Changes to a nanobody directed at a dinitrogenase iron-molybdenum cofactor biosynthesis protein

Target, from the Terrabacteria group: MRIAIPVQNNTKDTKVSTSFGRSPYFLIFDIKENVTQYIVNTAKDAQGGAGIKASQIIIDNKADVVITPQCGNNAYEVLKEAGIEVLESKGDIVEKNIIYYQNQKLNSLTDVHAGFHGAK

Starting nanobody, numbered sequentially along the chain: QVQLVESGGGSVQAGGSLRLSCAASGTTVSRVWKGWFRQAPGKEREGVAALSNDGSTTYYADSVKGRFTVSLDNAKNTVYLQMNSLKPEDTALYYCAAVYTFFDIGLDPEDYAYWGQGTQVTVSA

The two are predicted to dock like this:
């Protein structure tokens, strides 16, 4: 089980990014191996289609779940077709969202944000 | 799925000792942050001791420092709580808990995801 989270920095005290497609980094946490890595999001500099390109980076890094405050329709469809679950983050603390996932306290993004309204 | 089973509870006189065990399955103890918690009747669940993934960091509640020791047996996939110099106020249901995290966490029950059923410790005056 590999969890992907858009994050602002590549440090342990980073926050969840409010932008999925243009986040500076993705945090990848392999839950069973207890391995963490930070991936530079090269899509952040794209002239267009950052969300779709970022979704491909997530797929290439073998994530099973994305925890994000928001996700655009096109990015969401790419992730869903790849079999990746998209969950809505609660607040911007990365540690808390990883705990919420394990306690089954996160909602599916599509169940909560029909039409993909902005996240908190 | 992570499963935790506590054992080793019982009744003891004040000043006595007990060793609690927490057998883990569905994971290895080196991959999780582990904690011991207790709940006395009519009180909230409180943290007793915690141990990092690799065992290099420990936390103890002030009320048990110097009396309780948390340890690992990786070969048996088991976490221990050695309880010495027991007092009547240590009487409680003791729980083992775990969570996958790379963060340094402590004794807050809300930071843990997987829980055992508990083992009763009763300390007579």
């Amino acid at each position: 089980m590999r969890i992907a989270i858009p994050v602002q920095n590549n440090t342990k005290d980073t926050k969840v990014s409010t932008s999925f497609g243009r986040s500076p980094y993705f945090l990848i946490f392999d839950i069973k191996e207890n391995v963490t890595q930070y991936i530079v999001n090269t899509a952040k500099d794209a002239q267009g289609g950052a969300g779709i390109k970022a979704s491909q980076i997530i797929i290439d890094n073998k994530a099973d779940v994305v925890i994000t405050p928001q996700c655009g329709n096109n990015a969401y469809e790419v992730l869903k077709e790849a079999g990746i679950e998209v969950l809505e983050s609660k607040g911007d603390i990365v540690e808390k969202n990883i705990i919420y996932y394990q306690n089954q306290k996160l909602n599916s993004l599509t169940d909560v944000h029909a039409g993909f309204h902005g996240a908190k | 799925q992570v499963q935790l089973v506590e054992s080793g509870g019982g009744s003891v006189q004040a000043g006595g000792s007990l060793r609690l065990s927490c057998a883990a399955s569905g994971t290895t103890v080196s991959r999780v942050w582990k904690g011991w918690f207790r709940q006395a009747p009519g009180k909230e669940r409180e943290g007793v001791a915690a141990l990092s993934n690799d065992g290099s960091t420990t936390y103890y509640a002030d009320s048990v420092k110097g009396r309780f020791t948390v340890s690992l047996d990786n070969a048996k996939n088991t976490v221990y709580l050695q309880m010495n110099s027991l007092k009547p106020e240590d009487t409680a249901l003791y729980y083992c808990a775990a969570v996958y995290t790379f963060f340094d966490i402590g004794l807050d029950p809300e930071d843990y995801a997987y829980w055992g059923q508990g083992t009763q410790v009763t300390v007579s005056a």

None of these binders was made or assayed, and every structure and outcome below is a computed prediction.

1. In the A113S variant, the predicted interaction with the target was weakened. Binder Ala113, in CDR3, had rested against target Gln102. Serine kept that contact and added a hydrogen bond to target Asn103, but the backbone of neighbouring binder Tyr112 lost its own bond to Asn103. The hydroxyl apparently exchanged one hydrogen bond for another on poorer terms. The starting design remained the incumbent.

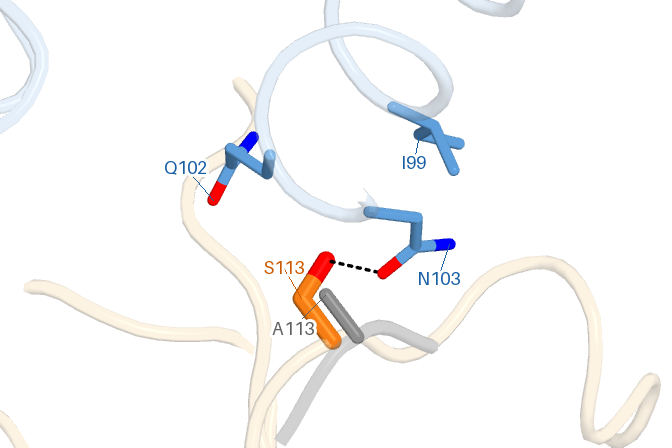
A113S is shown with target Ile99, Gln102 and Asn103, the old side chain in gray, the new one in orange and the target residues in blue. Here and below, any dashes link polar atoms that lie close in one sampled model; a bond that most other predictions lack is treated as absent in the text.

2. Together, V32L and F102W left the modelled complex about as stable as before. Binder position 32, in CDR1, made no lasting target contact with either residue. In CDR3, Phe102 had lain against target Lys12, Leu27, Phe29, Thr36 and Ile98, with a backbone hydrogen bond to Lys12. Tryptophan reached Val94 but gave up Lys12 and Thr36. Binder Phe103 lost Val94, while binder Arg31 and Thr101 gained backbone hydrogen bonds to target Asn34. Gains and losses may have cancelled, and neither change was kept.

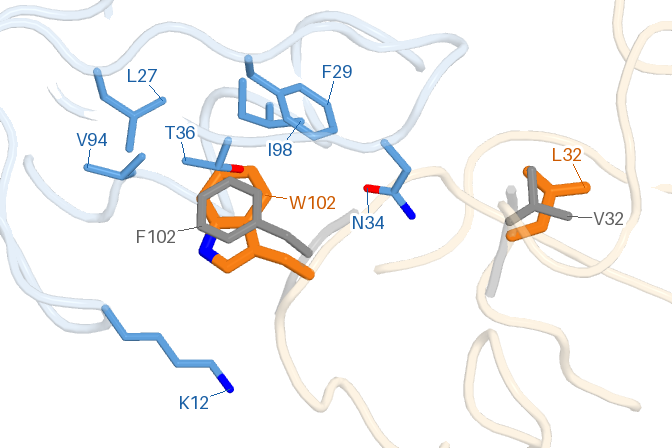
F102W and V32L are shown with target Lys12, Leu27, Phe29, Asn34, Thr36, Val94 and Ile98.

3. W33Y and V99I were evaluated together, and the predicted effect on binding was favorable. Binder position 33, in CDR1, had no persistent target contact before or after. In CDR3, Val99 had only grazed target Ile99 and Gln102, whereas isoleucine, longer by one carbon, settled against both. Filling that small gap was the likelier source of the gain, although an indirect contribution from Tyr33 could not be excluded. Both changes passed into the new incumbent.

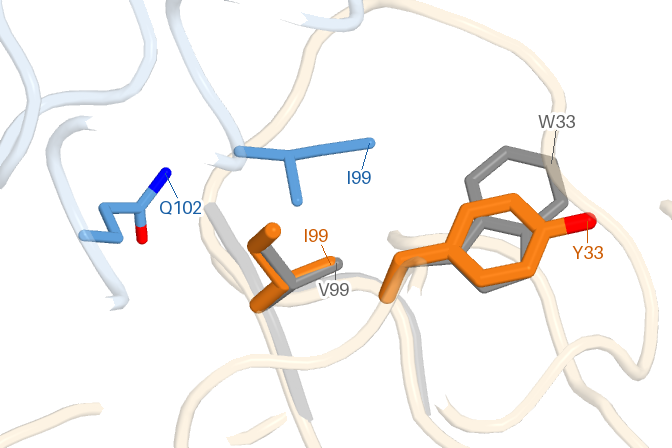
V99I and W33Y are shown with target Ile99 and Gln102.

4. In the variant carrying R31T and F103R, the predicted interaction was greatly weakened, and no reliable bound arrangement emerged. Binder Arg31 had formed a salt bridge with target Glu33, which threonine could not reproduce. Binder Phe103 had lain against target Lys12, Val94 and Glu95, where arginine would put a positive charge beside a lysine and a nonpolar side chain. Either change might have been responsible, and both were discarded.

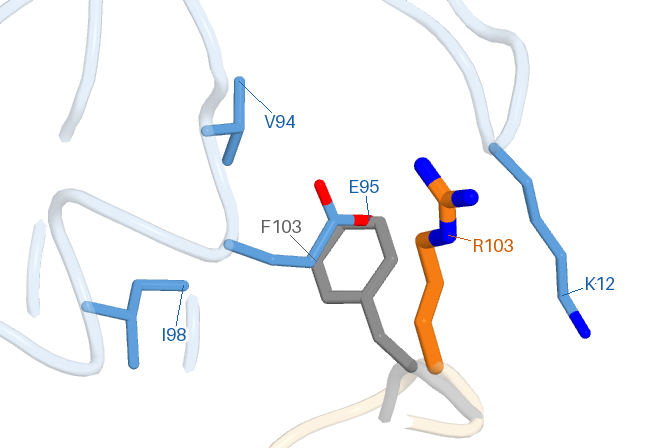
F103R is shown with target Lys12, Val94, Glu95 and Ile98.

5. The pair T101A and D111N stabilized the modelled complex. Binder residue 101 only brushed target Phe29 and Asn34, whether threonine or alanine. Asn111 kept the aspartate's contact with target Ile99 but forfeited its salt bridge to Lys96. Elsewhere in CDR3, Phe102 and Phe103 left target Lys12, Phe103 traded Val94 for Ile98 and Ile99, and binder Ile105 also met target Ile99. This shift toward the nonpolar side chains of the target helix plausibly outweighed the lost ion pair, though it could not be assigned to one change. The variant became the incumbent.

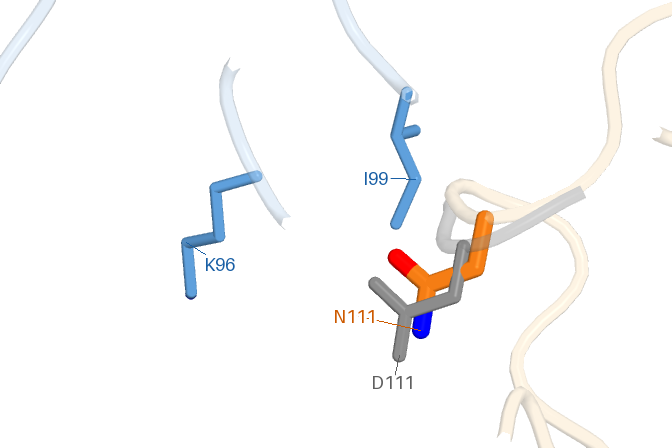
D111N is shown with target Lys96 and Ile99.

6. F102L was assessed alone, and its predicted effect on binding was strongly unfavorable. Leucine retained the phenylalanine's contacts with target Phe29, Thr36 and Ile98. It also touched target Glu95, to which both it and binder Phe103 formed backbone hydrogen bonds, and binder Arg31 gained one to target Asn34. However, Phe103 withdrew from target Ile98 and Ile99 and returned to Lys12. The smaller, nonaromatic side chain seemed to let the loop slip, and the added hydrogen bonds did not compensate. Phe102 was retained.

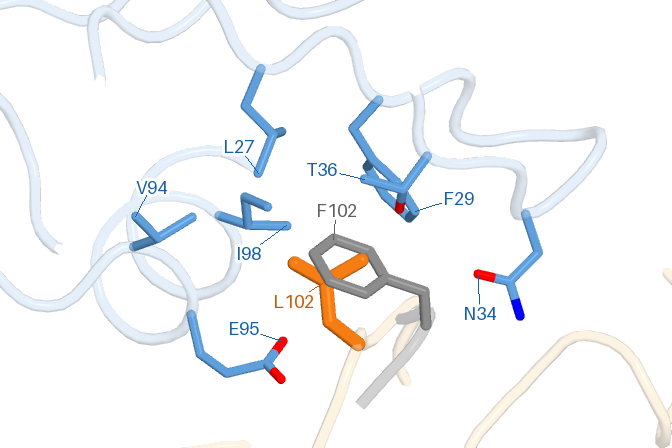
F102L is shown with target Leu27, Phe29, Asn34, Thr36, Val94, Glu95 and Ile98.

7. In the I105L variant, the computed interaction with the target was weakened. Both side chains at this CDR3 position lay against target Ile99, so the contacts did not explain the difference. Isoleucine branches closer to the backbone than leucine and may have suited the local shape better. The incumbent stood.

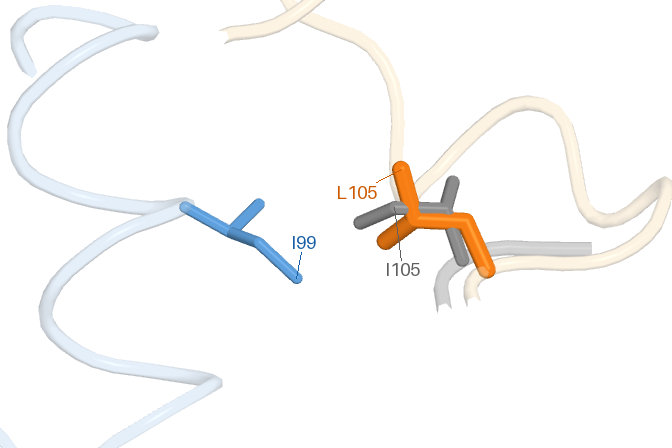
I105L is shown with target Ile99.

8. Combining Y100R with A101S severely destabilized the predicted complex, leaving no dependable placement of the binder. The ring of binder Tyr100 had covered target Ile31 and Gln102, and its backbone had hydrogen-bonded to Gln102. Ala101 had made only glancing contact with target Phe29 and Asn34. Replacing a flat ring with a flexible, charged chain was the more obvious disruption, but the serine's share was unresolved. Neither change was adopted.

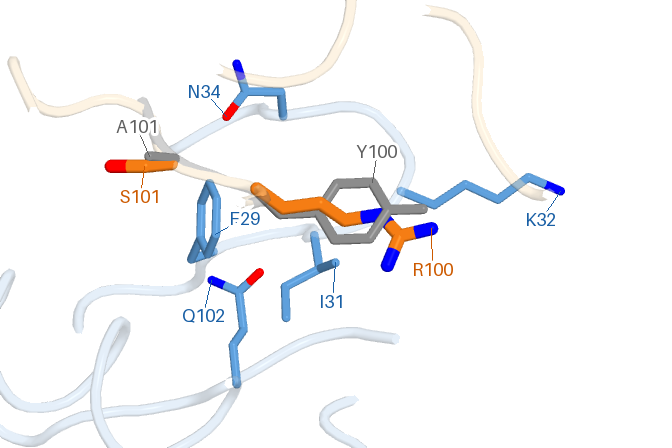
Y100R and A101S are shown with target Phe29, Ile31, Lys32, Asn34 and Gln102.

9. A101G and F103I were examined together, and the prediction for binding was strongly unfavorable. Binder Gly101 made a backbone hydrogen bond to target Asn34, which alanine had scarcely touched. Ile103 kept only Glu95 from the phenylalanine's contacts with target Glu95, Ile98 and Ile99, and binder Tyr112 lost its backbone bond to target Asn103. Isoleucine probably lacked the reach of the ring, and glycine may also have loosened the loop. The incumbent was unchanged.

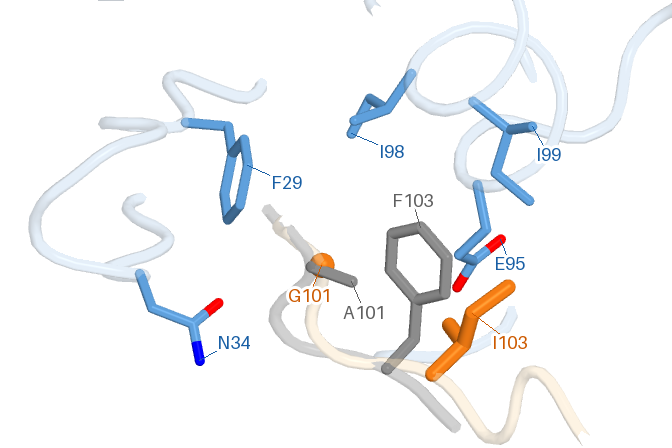
F103I and A101G are shown with target Phe29, Asn34, Glu95, Ile98 and Ile99.

10. In the F102W variant, the predicted interaction with the target was strengthened. Tryptophan preserved the phenylalanine's contacts with target Phe29, Thr36 and Ile98 and extended to Leu27 and Val94. The larger indole appeared to fill this mostly nonpolar site between strands and helix more completely. The same change had brought no net gain in design 2, where it lost Thr36, so its value may have depended on the changes adopted since or on the absence of V32L. This design became the incumbent.

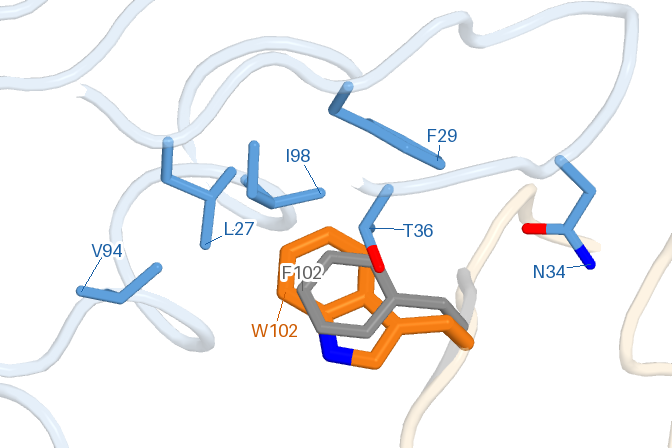
F102W is shown with target Leu27, Phe29, Asn34, Thr36, Val94 and Ile98.

11. Introducing A101S and Y114H destabilized the modelled complex. In the incumbent, the backbone of binder Ala101 now hydrogen-bonded to target Asn34, and serine preserved that bond. Binder residue 114, at the end of CDR3, only skimmed target Gln102 as either tyrosine or histidine. The contacts offered no explanation for the decline, and both changes were set aside.

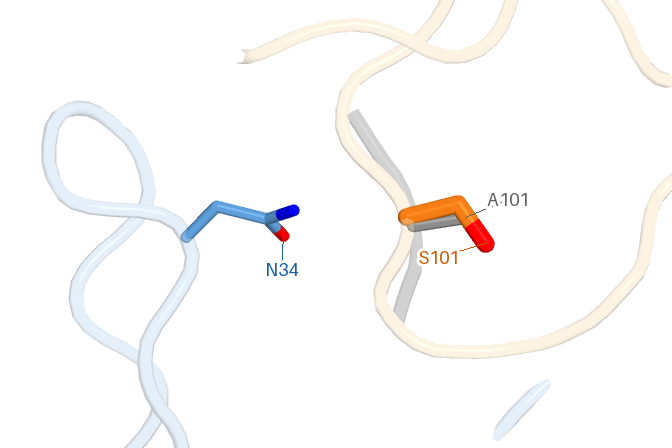
A101S is shown with target Asn34.

12. Y100H and F103H were evaluated as a pair, and the expected effect on binding was strongly unfavorable, with no credible docking of the binder. Binder Tyr100 had lain across target Phe29, Ile31 and Gln102, and Phe103 across Glu95, Ile98 and Ile99. Histidine kept a ring at each position, but a smaller and more polar one. Aromatic character alone was evidently insufficient at one or both sites. The incumbent stood.

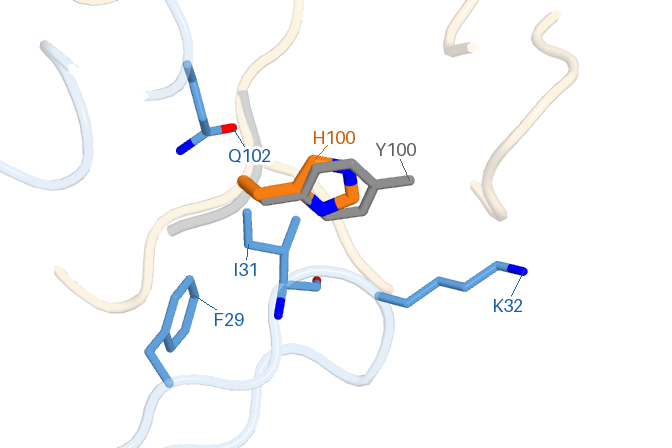
Y100H is shown with target Phe29, Ile31, Lys32 and Gln102.

13. In the I99Y variant, the predicted interaction was greatly weakened, and the binder could not be placed with confidence. Binder Ile99 had fitted against target Ile99 and Gln102, on the face of the helix. A long, rigid tyrosine probably exceeded the room available there. Because this change was made alone, it showed directly how selective the position was in the models. Isoleucine was retained.

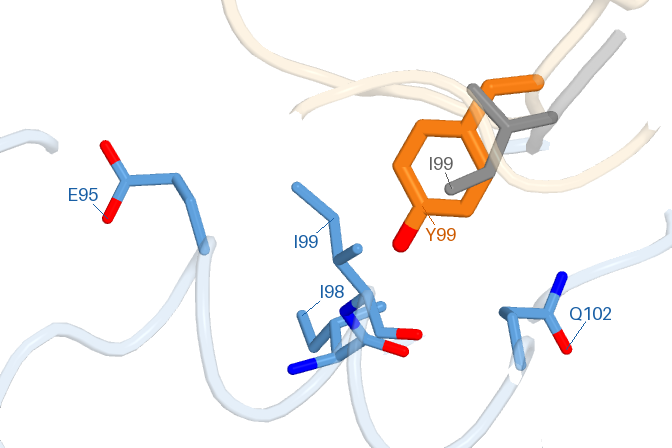
I99Y is shown with target Glu95, Ile98, Ile99 and Gln102.

14. The reversions I99V and W102F markedly destabilized the computed complex. Binder Val99 lost target Ile99 and barely reached Gln102, while Phe102 kept target Phe29, Thr36 and Ile98 but relinquished Leu27 and Val94. Both changes removed nonpolar contact, consistent with the interpretations of designs 3 and 10, although the individual costs were not separated here. The incumbent kept Ile99 and Trp102.

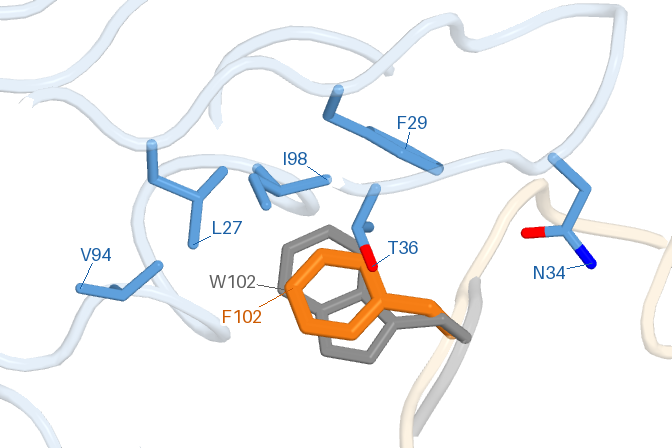
W102F is shown with target Leu27, Phe29, Asn34, Thr36, Val94 and Ile98.

15. A101T and Y112S were assessed together, and the predicted effect on binding was strongly unfavorable, with no trustworthy bound structure. Binder Ala101 and Tyr112 had made backbone hydrogen bonds to target Asn34 and Asn103, respectively. In principle the new residues could offer the same backbone groups, so the contacts did not account for the result. The tyrosine ring may have supported the CDR3 conformation, or threonine may have crowded the loop beside Trp102. Neither change was kept.

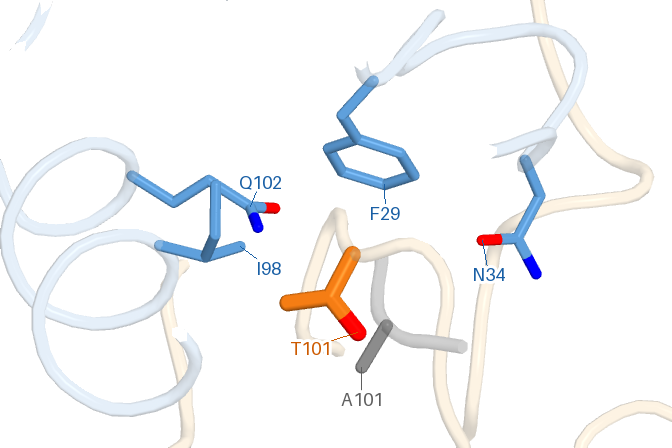
A101T is shown with target Phe29, Asn34, Ile98 and Gln102, the variant being laid onto the incumbent's pose.

16. In the variant bearing A101T and N111L, the modelled interaction was greatly weakened. Binder Thr101 kept the backbone bond to target Asn34, Leu111 kept the contact with target Ile99, and binder Arg31 added a backbone bond to Asn34. The losses lay elsewhere: binder Trp102 parted from target Leu27 and Thr36, and Phe103 from Ile98. One or both changes presumably shifted the loop and partly unseated its aromatic side chains. The incumbent remained.

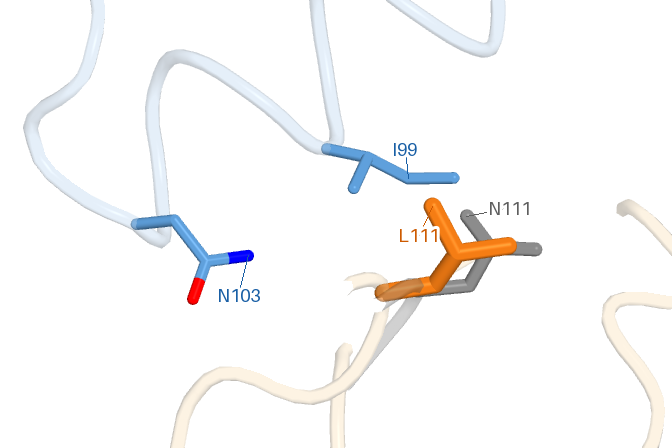
N111L is shown with target Ile99 and Asn103.

17. Together, I99R and Y114L severely destabilized the predicted complex, and no convincing binding arrangement was obtained. Binder Ile99 had been seated against target Ile99 and Gln102, while Tyr114 had only a marginal contact with Gln102. Arginine would bring length and charge to a site that had already failed to accommodate tyrosine, making it the likelier cause, although Y114L was never tried alone. Both changes were rejected.

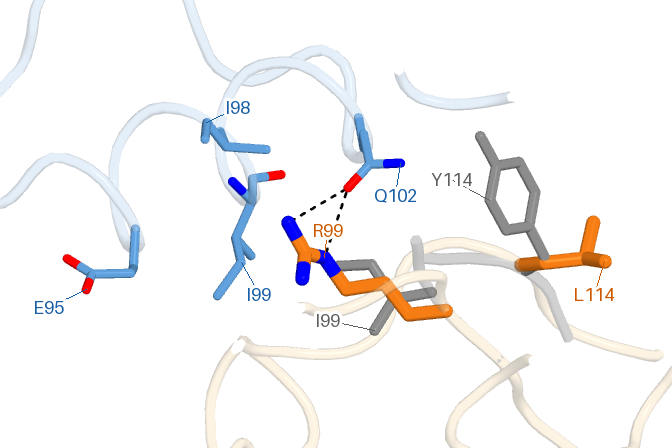
I99R and Y114L are shown with target Glu95, Ile98, Ile99 and Gln102.

Design 10 was the best overall, carrying W33Y, V99I, T101A, F102W and D111N. It was predicted to bind far better than the starting nanobody, and its interface was modelled with confidence.

Final sequence: QVQLVESGGGSVQAGGSLRLSCAASGTTVSRVYKGWFRQAPGKEREGVAALSNDGSTTYYADSVKGRFTVSLDNAKNTVYLQMNSLKPEDTALYYCAAIYAWFDIGLDPENYAYWGQGTQVTVSA

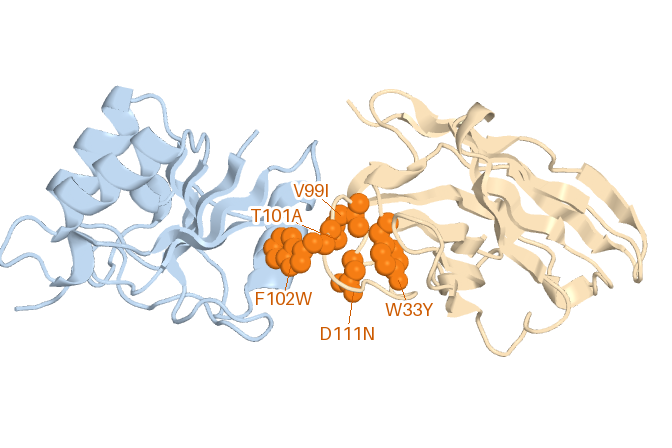
The final complex is shown with the target in pale blue, the binder in pale orange and the side chains that differ from the start as orange spheres.

The predictions favored a binder whose CDR3 covered the largely nonpolar surface formed by the target's strands and adjoining helix. Large aromatic side chains carried the centre. At binder position 102, tryptophan spanned target Leu27, Phe29, Thr36, Val94 and Ile98, and in the later designs it surpassed phenylalanine, which in turn surpassed leucine. Binder Tyr100 covered target Phe29, Ile31 and Gln102, and Phe103 covered Glu95, Ile98 and Ile99. Every replacement of these two rings fared badly, though always alongside another change.

Around target Ile99, the models preferred isoleucine at binder positions 99 and 105. The best design also had a neutral asparagine at 111 and small alanines at 101 and 113, with only the last tested in isolation. Its polar links were the salt bridge from binder Arg31 to target Glu33 and backbone hydrogen bonds from binder Tyr100, Ala101 and Tyr112 to target Gln102, Asn34 and Asn103, respectively. The predictions argued against excess bulk at binder position 99, against shrinking or charging the central aromatic residues, and against accepting new hydrogen bonds at the price of close nonpolar contact.